Client: The site is mostly helical, with greasy leucine and isoleucine side chains set among serines, threonines, histidines and an aspartate. How does a nanobody cover the nonpolar patches without leaving polar groups stranded? The target is the DNA repair protein RadC from Lentisphaera, possibly just one domain of it.

The target sequence is: MIEFETLNVEQGVRYTNDNLDLYKTILVSFYEDYKDAFIKLTQLSNNDLESCHILAHSLKGTTAIIGSEQLPPLFYAIETAAKENSTELATCIEAVKEPFSAMINELKAKGFSE

The starting nanobody is: QVQLVESGGGLVQAGDSLTLSCAASGRTSGIKTMGWFRQHPGKEREFVASIIWYGDYTYYADSVKGRFTISRDDVKNMVYLQMNSLKPEDTAVYYCAAALFGIIGGDDDAFYYWGQGTQVTVSS

Computed backbone of the complex, before any changes:
Amino acid sequence: MIEFETLNVEQGVRYTNDNLDLYKTILVSFYEDYKDAFIKLTQLSNNDLESCHILAHSLKGTTAIIGSEQLPPLFYAIETAAKENSTELATCIEAVKEPFSAMINELKAKGFSE
Amino acid sequence: QVQLVESGGGLVQAGDSLTLSCAASGRTSGIKTMGWFRQHPGKEREFVASIIWYGDYTYYADSVKGRFTISRDDVKNMVYLQMNSLKPEDTAVYYCAAALFGIIGGDDDAFYYWGQGTQVTVSS
Repeated sequence: MIEFETLNVEQGVRYTNDNLDLYKTILVSFYEDYKDAFIKLTQLSNNDLESCHILAHSLKGTTAIIGSEQLPPLFYAIETAAKENSTELATCIEAVKEPFSAMINELKAKGFSE
Repeated sequence: QVQLVESGGGLVQAGDSLTLSCAASGRTSGIKTMGWFRQHPGKEREFVASIIWYGDYTYYADSVKGRFTISRDDVKNMVYLQMNSLKPEDTAVYYCAAALFGIIGGDDDAFYYWGQGTQVTVSS
């Protein structure tokens, strides 16, 4: 059985209708697509607010699907701040840095980086 | 940032087949699920079929299982809905939709981009 500190694996597998192979495929694809997403969110927040909003939306949904409990509300805050052009956007992005990095590092450590 | 354009709708007879196409353009790299929904006159939009980019897993509404097939061509950024054994009750506006994460099932709130719709009319 796969175990993570940063992911509720049982819930993530349930979202795939108990398809563990699909779940593992999603984890590998997540790492490849999003390993640098914090840097990208930061850059977009200064240069392209619409894309920042869209990326935050994607990360909210995708982190929920793989079983993160901590990250979806943080990405929801970023999504909302970007949509509203809020002065809190940079603070919301900074708040996700450490928990996002922890999950990415755990994915890599458990062999989902390729 | 993503545009979805449906095509292939039209008027057919009961028992006929029809293939709908959906072309995705723009910043499509974030799309992880494509789906088809339909809306009968005076009713809420309902899920028809979806395909997840991860391993091409497919899901269907019970009303179309065995008759409809969803597929994709990632080189062309196309998604298709092959509709066989059409019935008058399949008459609806069919919408292509895209989600930015892998979705099991047909919750339309999870789909971020929507096409304009294409009419399918099946006469008895």

Consultant: Every structure and outcome here comes from a model's predictions, and none is measured in an assay. Numbering runs sequentially along each chain, without an antibody scheme.

At the start, the binder's CDR3 spreads across the site: Leu100 meets the target's Ser58, Phe101 its Gly61 and Thr62, Ile104 its Thr16, and Tyr112 its His53, Ile54 and His57. In CDR2, Tyr54 covers the target's Ile26 and Ser29, and Tyr57 its Asn19 and Leu22. The binder's Gln1 and Arg27 hydrogen-bond to the target's Ser51, and its Lys32 forms a salt bridge with the target's Asp33.

Client: Each mutant is compared with the running best, initially this design, and every substitution is in the binder. What happens with Leu100 to Ile, in CDR3?

Consultant: The model makes that mutant less likely to bind. Leucine rests against the target's Ser58, whereas with isoleucine there is no reliable placement of the binder. Branching closer to the backbone may suit this loop poorly, though no new contacts are available to check that.

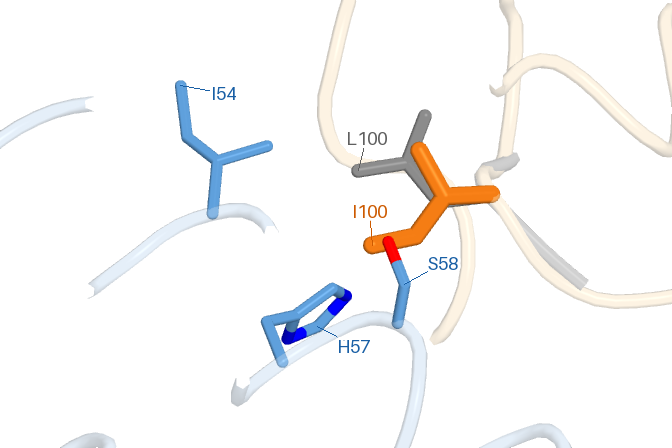
Leu100 to Ile, laid onto the earlier design's pose near the target's Ile54, His57 and Ser58, with the old side chain gray, the new one orange and target residues blue. Dashes in these pictures mark polar contacts in a single prediction; the text follows the consensus of the predictions, so the two can differ.

Client: What about Gly102 to Tyr together with Ala110 to Asn, both in CDR3?

Consultant: This pair is more likely to bind, by the model, and becomes the running best. Gly102 only grazes the target's Ile65, while tyrosine lies against Ile26 and Ser29. Asn110 brushes the target's His57 and Gly61, where alanine has no lasting contact. The binder's Tyr54 gives up Ile26 and Ser29, and its Leu100 leaves Ser58. A ring with a hydroxyl plausibly suits that mixed patch, but the two substitutions share the credit.

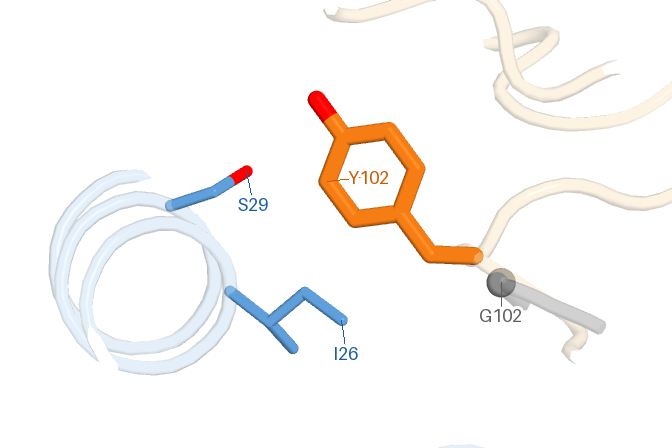
Gly102 to Tyr beside the target's Ile26 and Ser29.

Client: And Tyr112 to Leu with Tyr113 to Ile, at the end of CDR3?

Consultant: Predicted binding becomes less likely. In the running best, Tyr112 hydrogen-bonds to the target's His53 and nestles against His53, Ile54 and His57, while Tyr113 just reaches Ile54. The mutant's position on the target is uncertain. Losing flat rings and a hydrogen bond could explain that, but I cannot divide the blame.

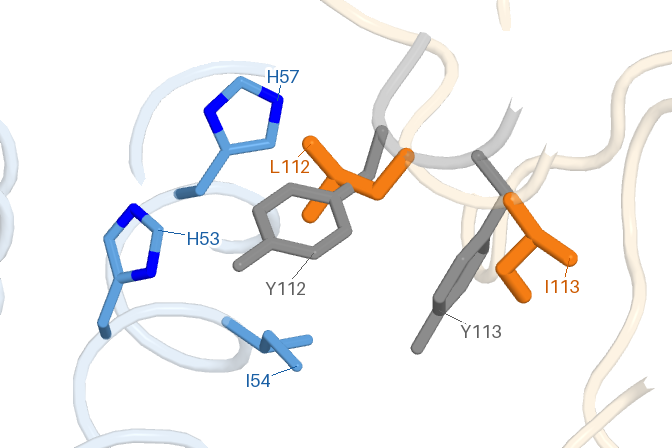
Tyr112 to Leu and Tyr113 to Ile, with the target's His53, Ile54 and His57.

Client: How does Tyr59 to Trp fare, in CDR2?

Consultant: It is about as likely to bind, by the model, so the running best stands. Tyrosine skims the target's Asn17 and Leu22, and tryptophan skims only Asn17. The position seems too peripheral for a larger ring to add much.

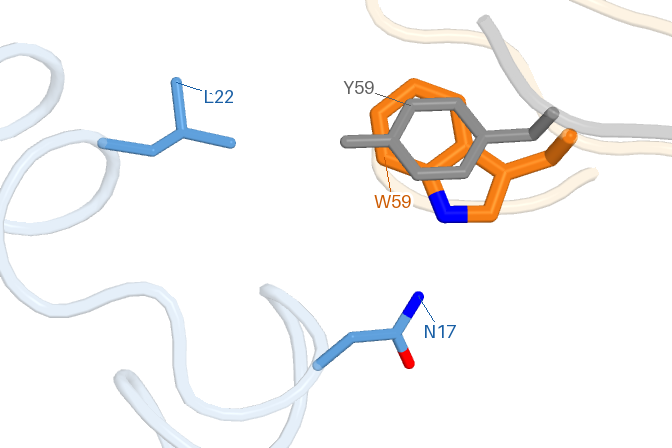
Tyr59 to Trp near the target's Asn17 and Leu22.

Client: Suppose we combine Tyr102 to Leu with Tyr112 to Phe?

Consultant: The model rates that combination less likely to bind. It replaces the ring lying on the target's Ile26 and Ser29 and removes the hydroxyl from the tyrosine that bonds to His53. No dependable binding arrangement emerges, and either loss, or both, could be responsible.

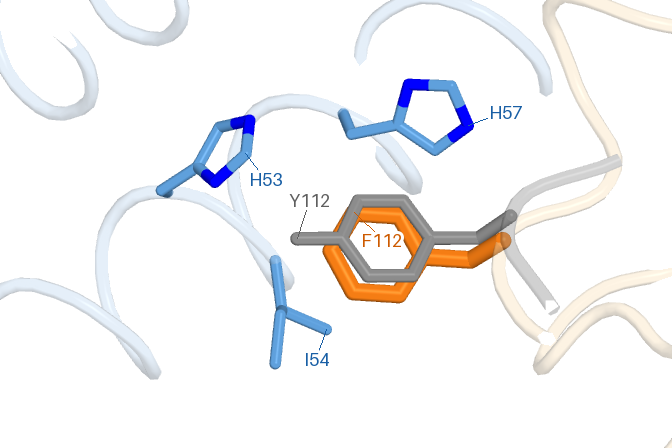
Tyr112 to Phe beside the target's His53, Ile54 and His57.

Client: What does Tyr57 to Ile do, in CDR2?

Consultant: The predicted likelihood of binding is essentially unchanged, and the substitution is not kept. Tyrosine sits against the target's Leu22, which isoleucine touches only lightly. In this design, a full ring there appears dispensable.

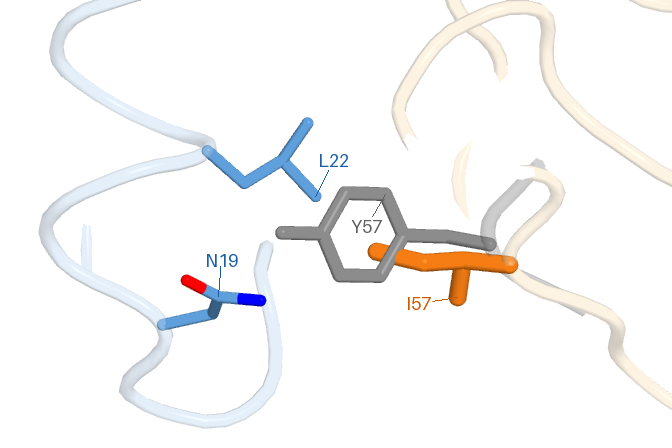
Tyr57 to Ile near the target's Asn19 and Leu22.

Client: And Tyr112 to Lys by itself?

Consultant: That leaves the nanobody less likely to bind, by the model. Lysine still lies along the target's His57, but loses Ile54 and His53, including the hydrogen bond. The binder's Phe101 picks up His57, while its Asp109 loses a backbone hydrogen bond to that residue. I infer that the histidines favor tyrosine's combination of a flat face and a hydroxyl, which none of leucine, phenylalanine or lysine offers.

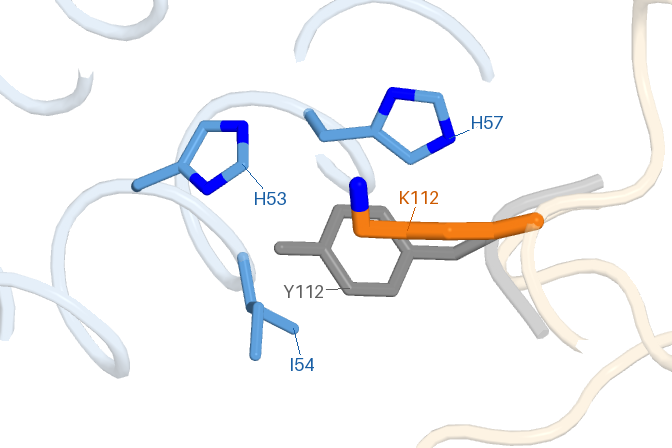
Tyr112 to Lys with the target's His53, Ile54 and His57.

Client: What about Tyr102 to Leu alone?

Consultant: Binding is less likely in the prediction. Leucine keeps the target's Ile26 but not Ser29, and the backbone hydrogen bond from the binder's Asp109 to the target's His57 disappears. Tyrosine seems to span this patch better. Since leucine is costly alone, the earlier pairing cannot tell us how much Tyr112's hydroxyl is worth.

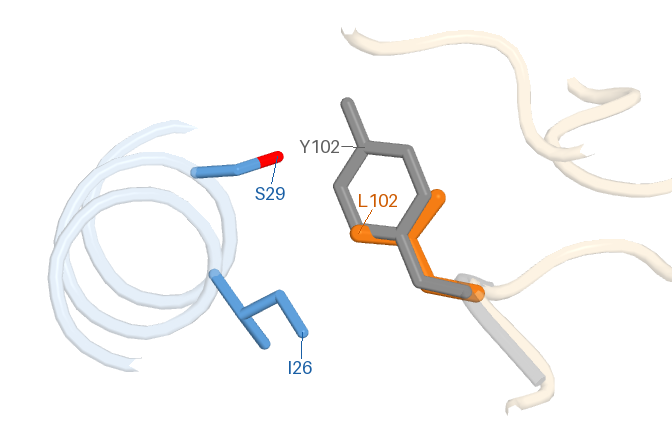
Tyr102 to Leu beside the target's Ile26 and Ser29.

Client: How about Tyr113 to Gln?

Consultant: By the model, this mutant is less likely to bind. Tyr113 has only a glancing contact with the target's Ile54, yet with glutamine the binder finds no well-defined position. So light a contact does not explain the result. The ring may help support CDR3 itself.

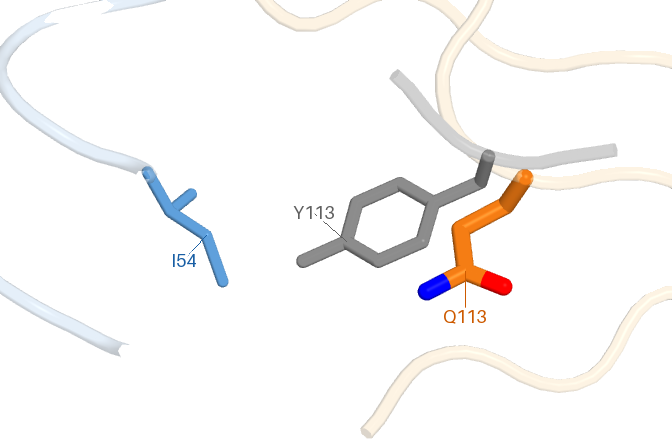
Tyr113 to Gln near the target's Ile54.

Client: What happens with Ile104 to Pro, in the middle of CDR3?

Consultant: The model finds it far more likely to bind, and it becomes the running best. Isoleucine contacts the target's Tyr15 and Thr16. Proline keeps both and also reaches Ile26 and Ile65, while the binder's neighboring Ile103 settles against Ile65. Proline's compact nonpolar ring restricts the backbone, so it may hold the loop in a shape that fits against those isoleucines.

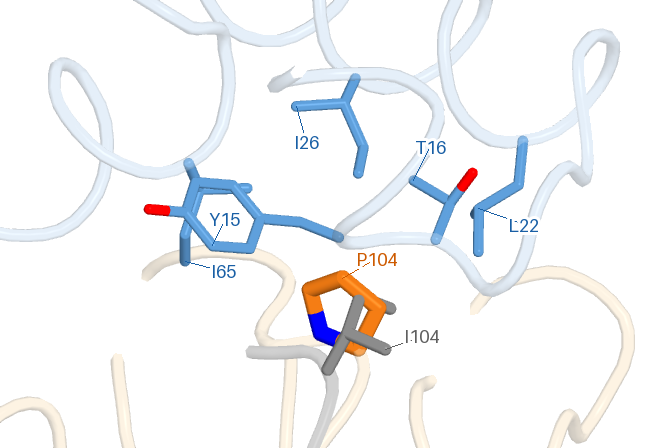
Ile104 to Pro among the target's Tyr15, Thr16, Leu22, Ile26 and Ile65.

Client: And next door, Gly105 to Thr?

Consultant: Here the predicted chance of binding falls. Glycine makes no consistent contact, whereas threonine leans on the target's Tyr15, so the contacts alone do not account for the decline. Glycine permits backbone angles that threonine resists, and the loop may need them after the proline.

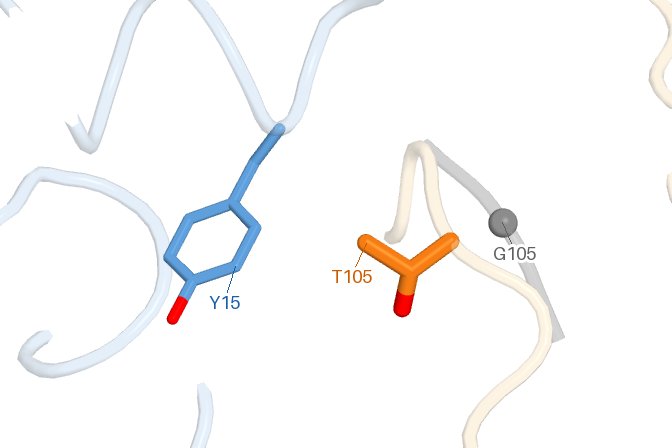
Gly105 to Thr beside the target's Tyr15.

Client: What of Ile103 to Asp, on the proline's other side?

Consultant: It is far less likely to bind, according to the model. Both side chains lie against the target's Ile65, so the contact survives while its chemistry changes. A carboxylate pressed against hydrocarbon gives up water without gaining a partner, which probably explains the penalty.

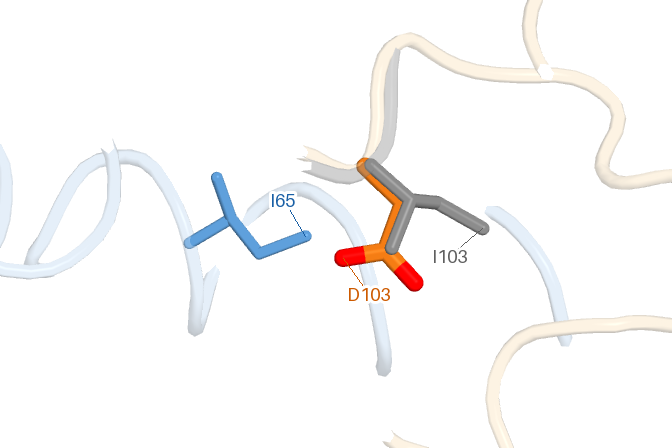
Ile103 to Asp against the target's Ile65.

Client: In CDR2, what about Tyr54 to Arg with Tyr57 to Phe?

Consultant: Together they make binding much less likely in the model. In the running best, Tyr54 covers the target's Leu22 and Thr25. Arginine instead lies against Ser29, hydrogen-bonds to it and forms a salt bridge with Glu32. Phe57 keeps the target's Leu22 but loses Asn19, to which Tyr57 hydrogen-bonds in this design.

CDR3 changes too: Leu100 gains the target's His57, but Phe101 loses Ser58, Ile103 loses Ile65 and Pro104 loses Ile26. The new polar bonds apparently fail to repay these losses, though neither substitution can be singled out.

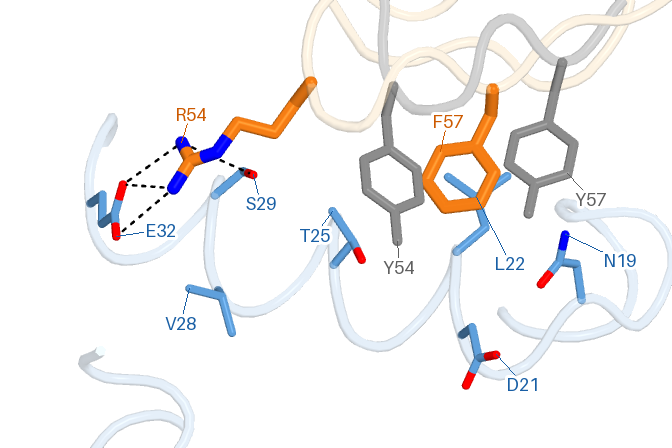
Tyr54 to Arg and Tyr57 to Phe, with the target's Asn19, Asp21, Leu22, Thr25, Val28, Ser29 and Glu32.

Client: Does Gly30 to Ser, in CDR1, change anything?

Consultant: The model sees roughly the same likelihood of binding, and glycine stays. Neither residue makes a persistent contact with the target, which fits a small change away from the interface being neutral.

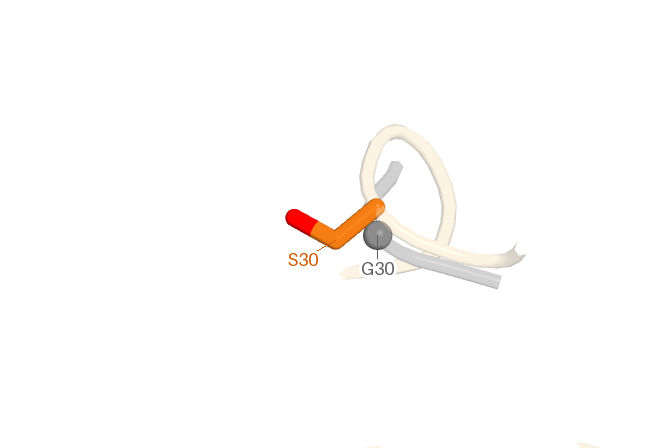
Gly30 to Ser, with no target residue close enough to be drawn.

Client: And Asn110 to Asp, back in CDR3?

Consultant: The mutant comes out far less likely to bind, by the model. Asparagine lightly touches the target's His57, Gly61 and Ile65, while aspartate brushes only His57. The binder's Tyr54 also loses the target's Leu22. These changes seem small for so large a drop. The side chains are similar in shape, so I suspect the added negative charge, right after the binder's run of aspartates, or the loss of the amide's hydrogen-bond donor.

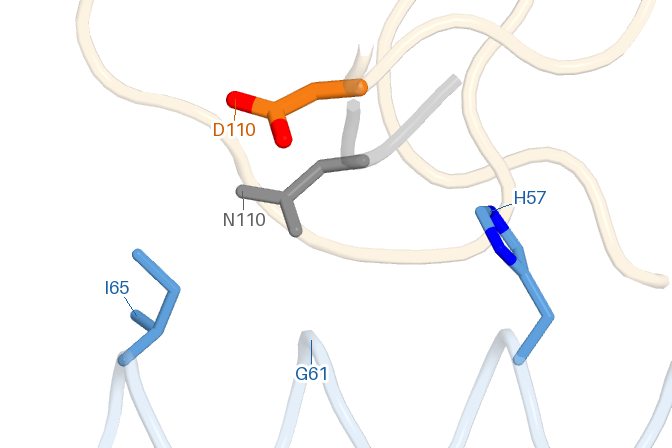
Asn110 to Asp near the target's His57, Gly61 and Ile65.

Client: What does Ile52 to Leu do, in CDR2?

Consultant: It raises the predicted likelihood of binding, making this the running best. Isoleucine only grazes the target's Leu22, whereas leucine fits snugly against it, although the binder's Pro104 loses the target's Tyr15. Moving the branch farther from the backbone seems to put nonpolar bulk where Leu22 can meet it.

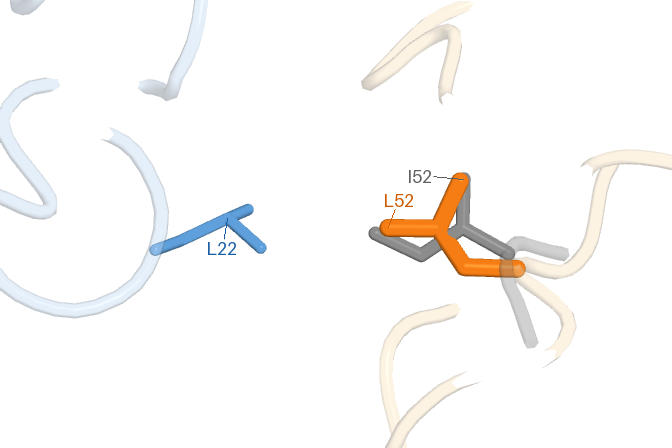
Ile52 to Leu beside the target's Leu22.

Client: With Leu52 in place, how does Ile103 to Asp fare?

Consultant: The model again judges it far less likely to bind. Aspartate keeps only a faint contact with the target's Ile65, and the binder's Phe101 loses Ile65, while Pro104 regains Tyr15. Whether aspartate stays close or draws back, it appears a poor replacement for a nonpolar side chain here.

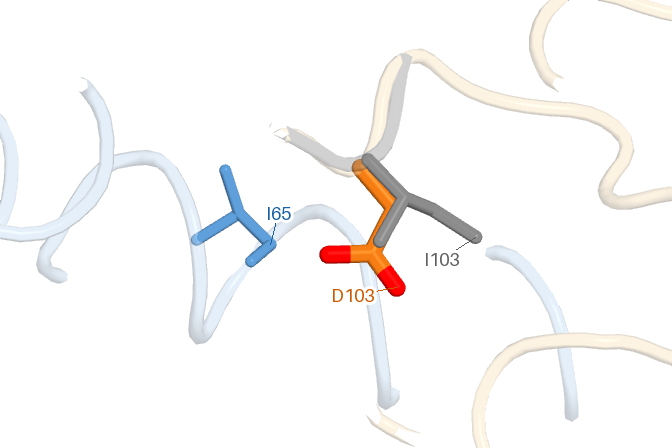
Ile103 to Asp near the target's Ile65.

Client: What about Tyr54 to Asn?

Consultant: This one is less likely to bind, by the model. Tyrosine covers the target's Leu22 and Thr25, but the shorter asparagine just reaches Thr25. The binder's Pro104 recovers the target's Tyr15, evidently without compensating. Like arginine, asparagine leaves Leu22, which suggests that this position benefits from a broad, largely nonpolar face.

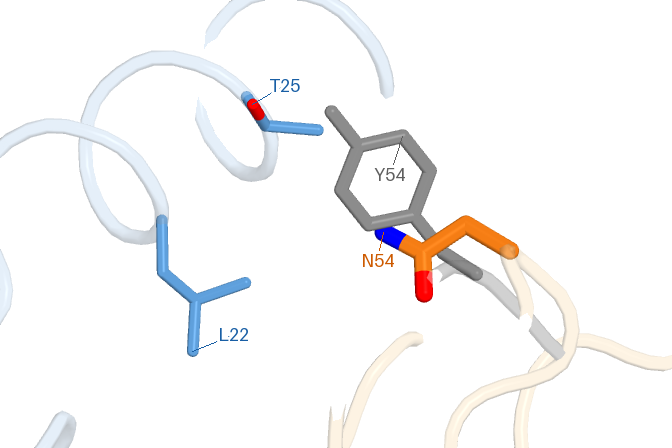
Tyr54 to Asn near the target's Leu22 and Thr25.

Client: And Trp53 to Ser, in CDR2, together with Gly105 to Thr?

Consultant: The pair lowers the modelled likelihood of binding. Neither tryptophan nor serine at position 53 holds a contact with the target. Thr105 again meets the target's Tyr15, as does Pro104, and the binder's Asp109 gains a salt bridge with the target's Lys60. Those gains do not explain a decline. Threonine's earlier cost makes it a suspect, but Trp53 to Ser is never tested alone.

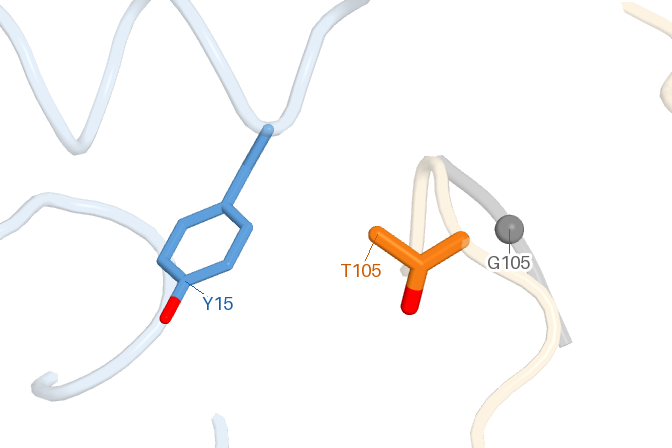
Gly105 to Thr next to the target's Tyr15.

Client: Which design comes out best overall?

Consultant: The one carrying Ile52 to Leu, Gly102 to Tyr, Ile104 to Pro and Ala110 to Asn. By the model, it is far more likely to bind than the starting nanobody, and its interface is predicted with confidence.

Its sequence is: QVQLVESGGGLVQAGDSLTLSCAASGRTSGIKTMGWFRQHPGKEREFVASILWYGDYTYYADSVKGRFTISRDDVKNMVYLQMNSLKPEDTAVYYCAAALFYIPGGDDDNFYYWGQGTQVTVSS

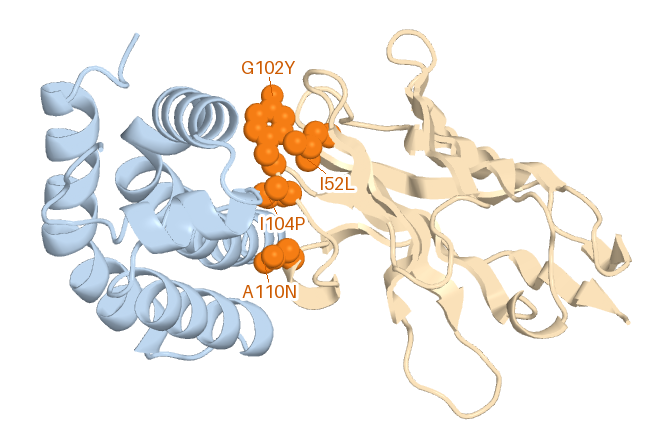
The whole final complex, with the target pale blue, the binder pale orange and the side chains that differ from the start as orange spheres.

Client: So what does this target want from a binder?

Consultant: The predictions favor a closely fitted, largely nonpolar CDR3. The binder's Phe101 covers the target's Ser58, Gly61, Thr62 and Ile65, its Ile103 adds a greasy contact with Ile65, and its Pro104 fits against Thr16, Ile26 and Ile65. Tyrosines suit the mixed patches, with Tyr102 on the target's Ile26 and Ser29 and Tyr112 on its His53, Ile54 and His57. In CDR2, the predictions favor Leu52 and the ring of Tyr54 against the target's Leu22, with more latitude at positions 57 and 59.

Polar links accompany this core. The binder's Lys32 bonds to the target's Ser29 and Asp33, its Gln1 to Ser51, and its Leu100 and Asp109 make backbone hydrogen bonds to Tyr34 and His57, respectively. Their individual worth is untested.

The predictions argue most strongly against aspartate at binder positions 103 and 110, where isoleucine and neutral asparagine do far better, and against pairing Arg54 with Phe57. They also favor keeping Leu100, Gly105 and Tyr113, whose value their contacts do not fully explain. An extra contact or salt bridge is no guarantee of better predicted binding, and the fit of the whole loop appears to matter more.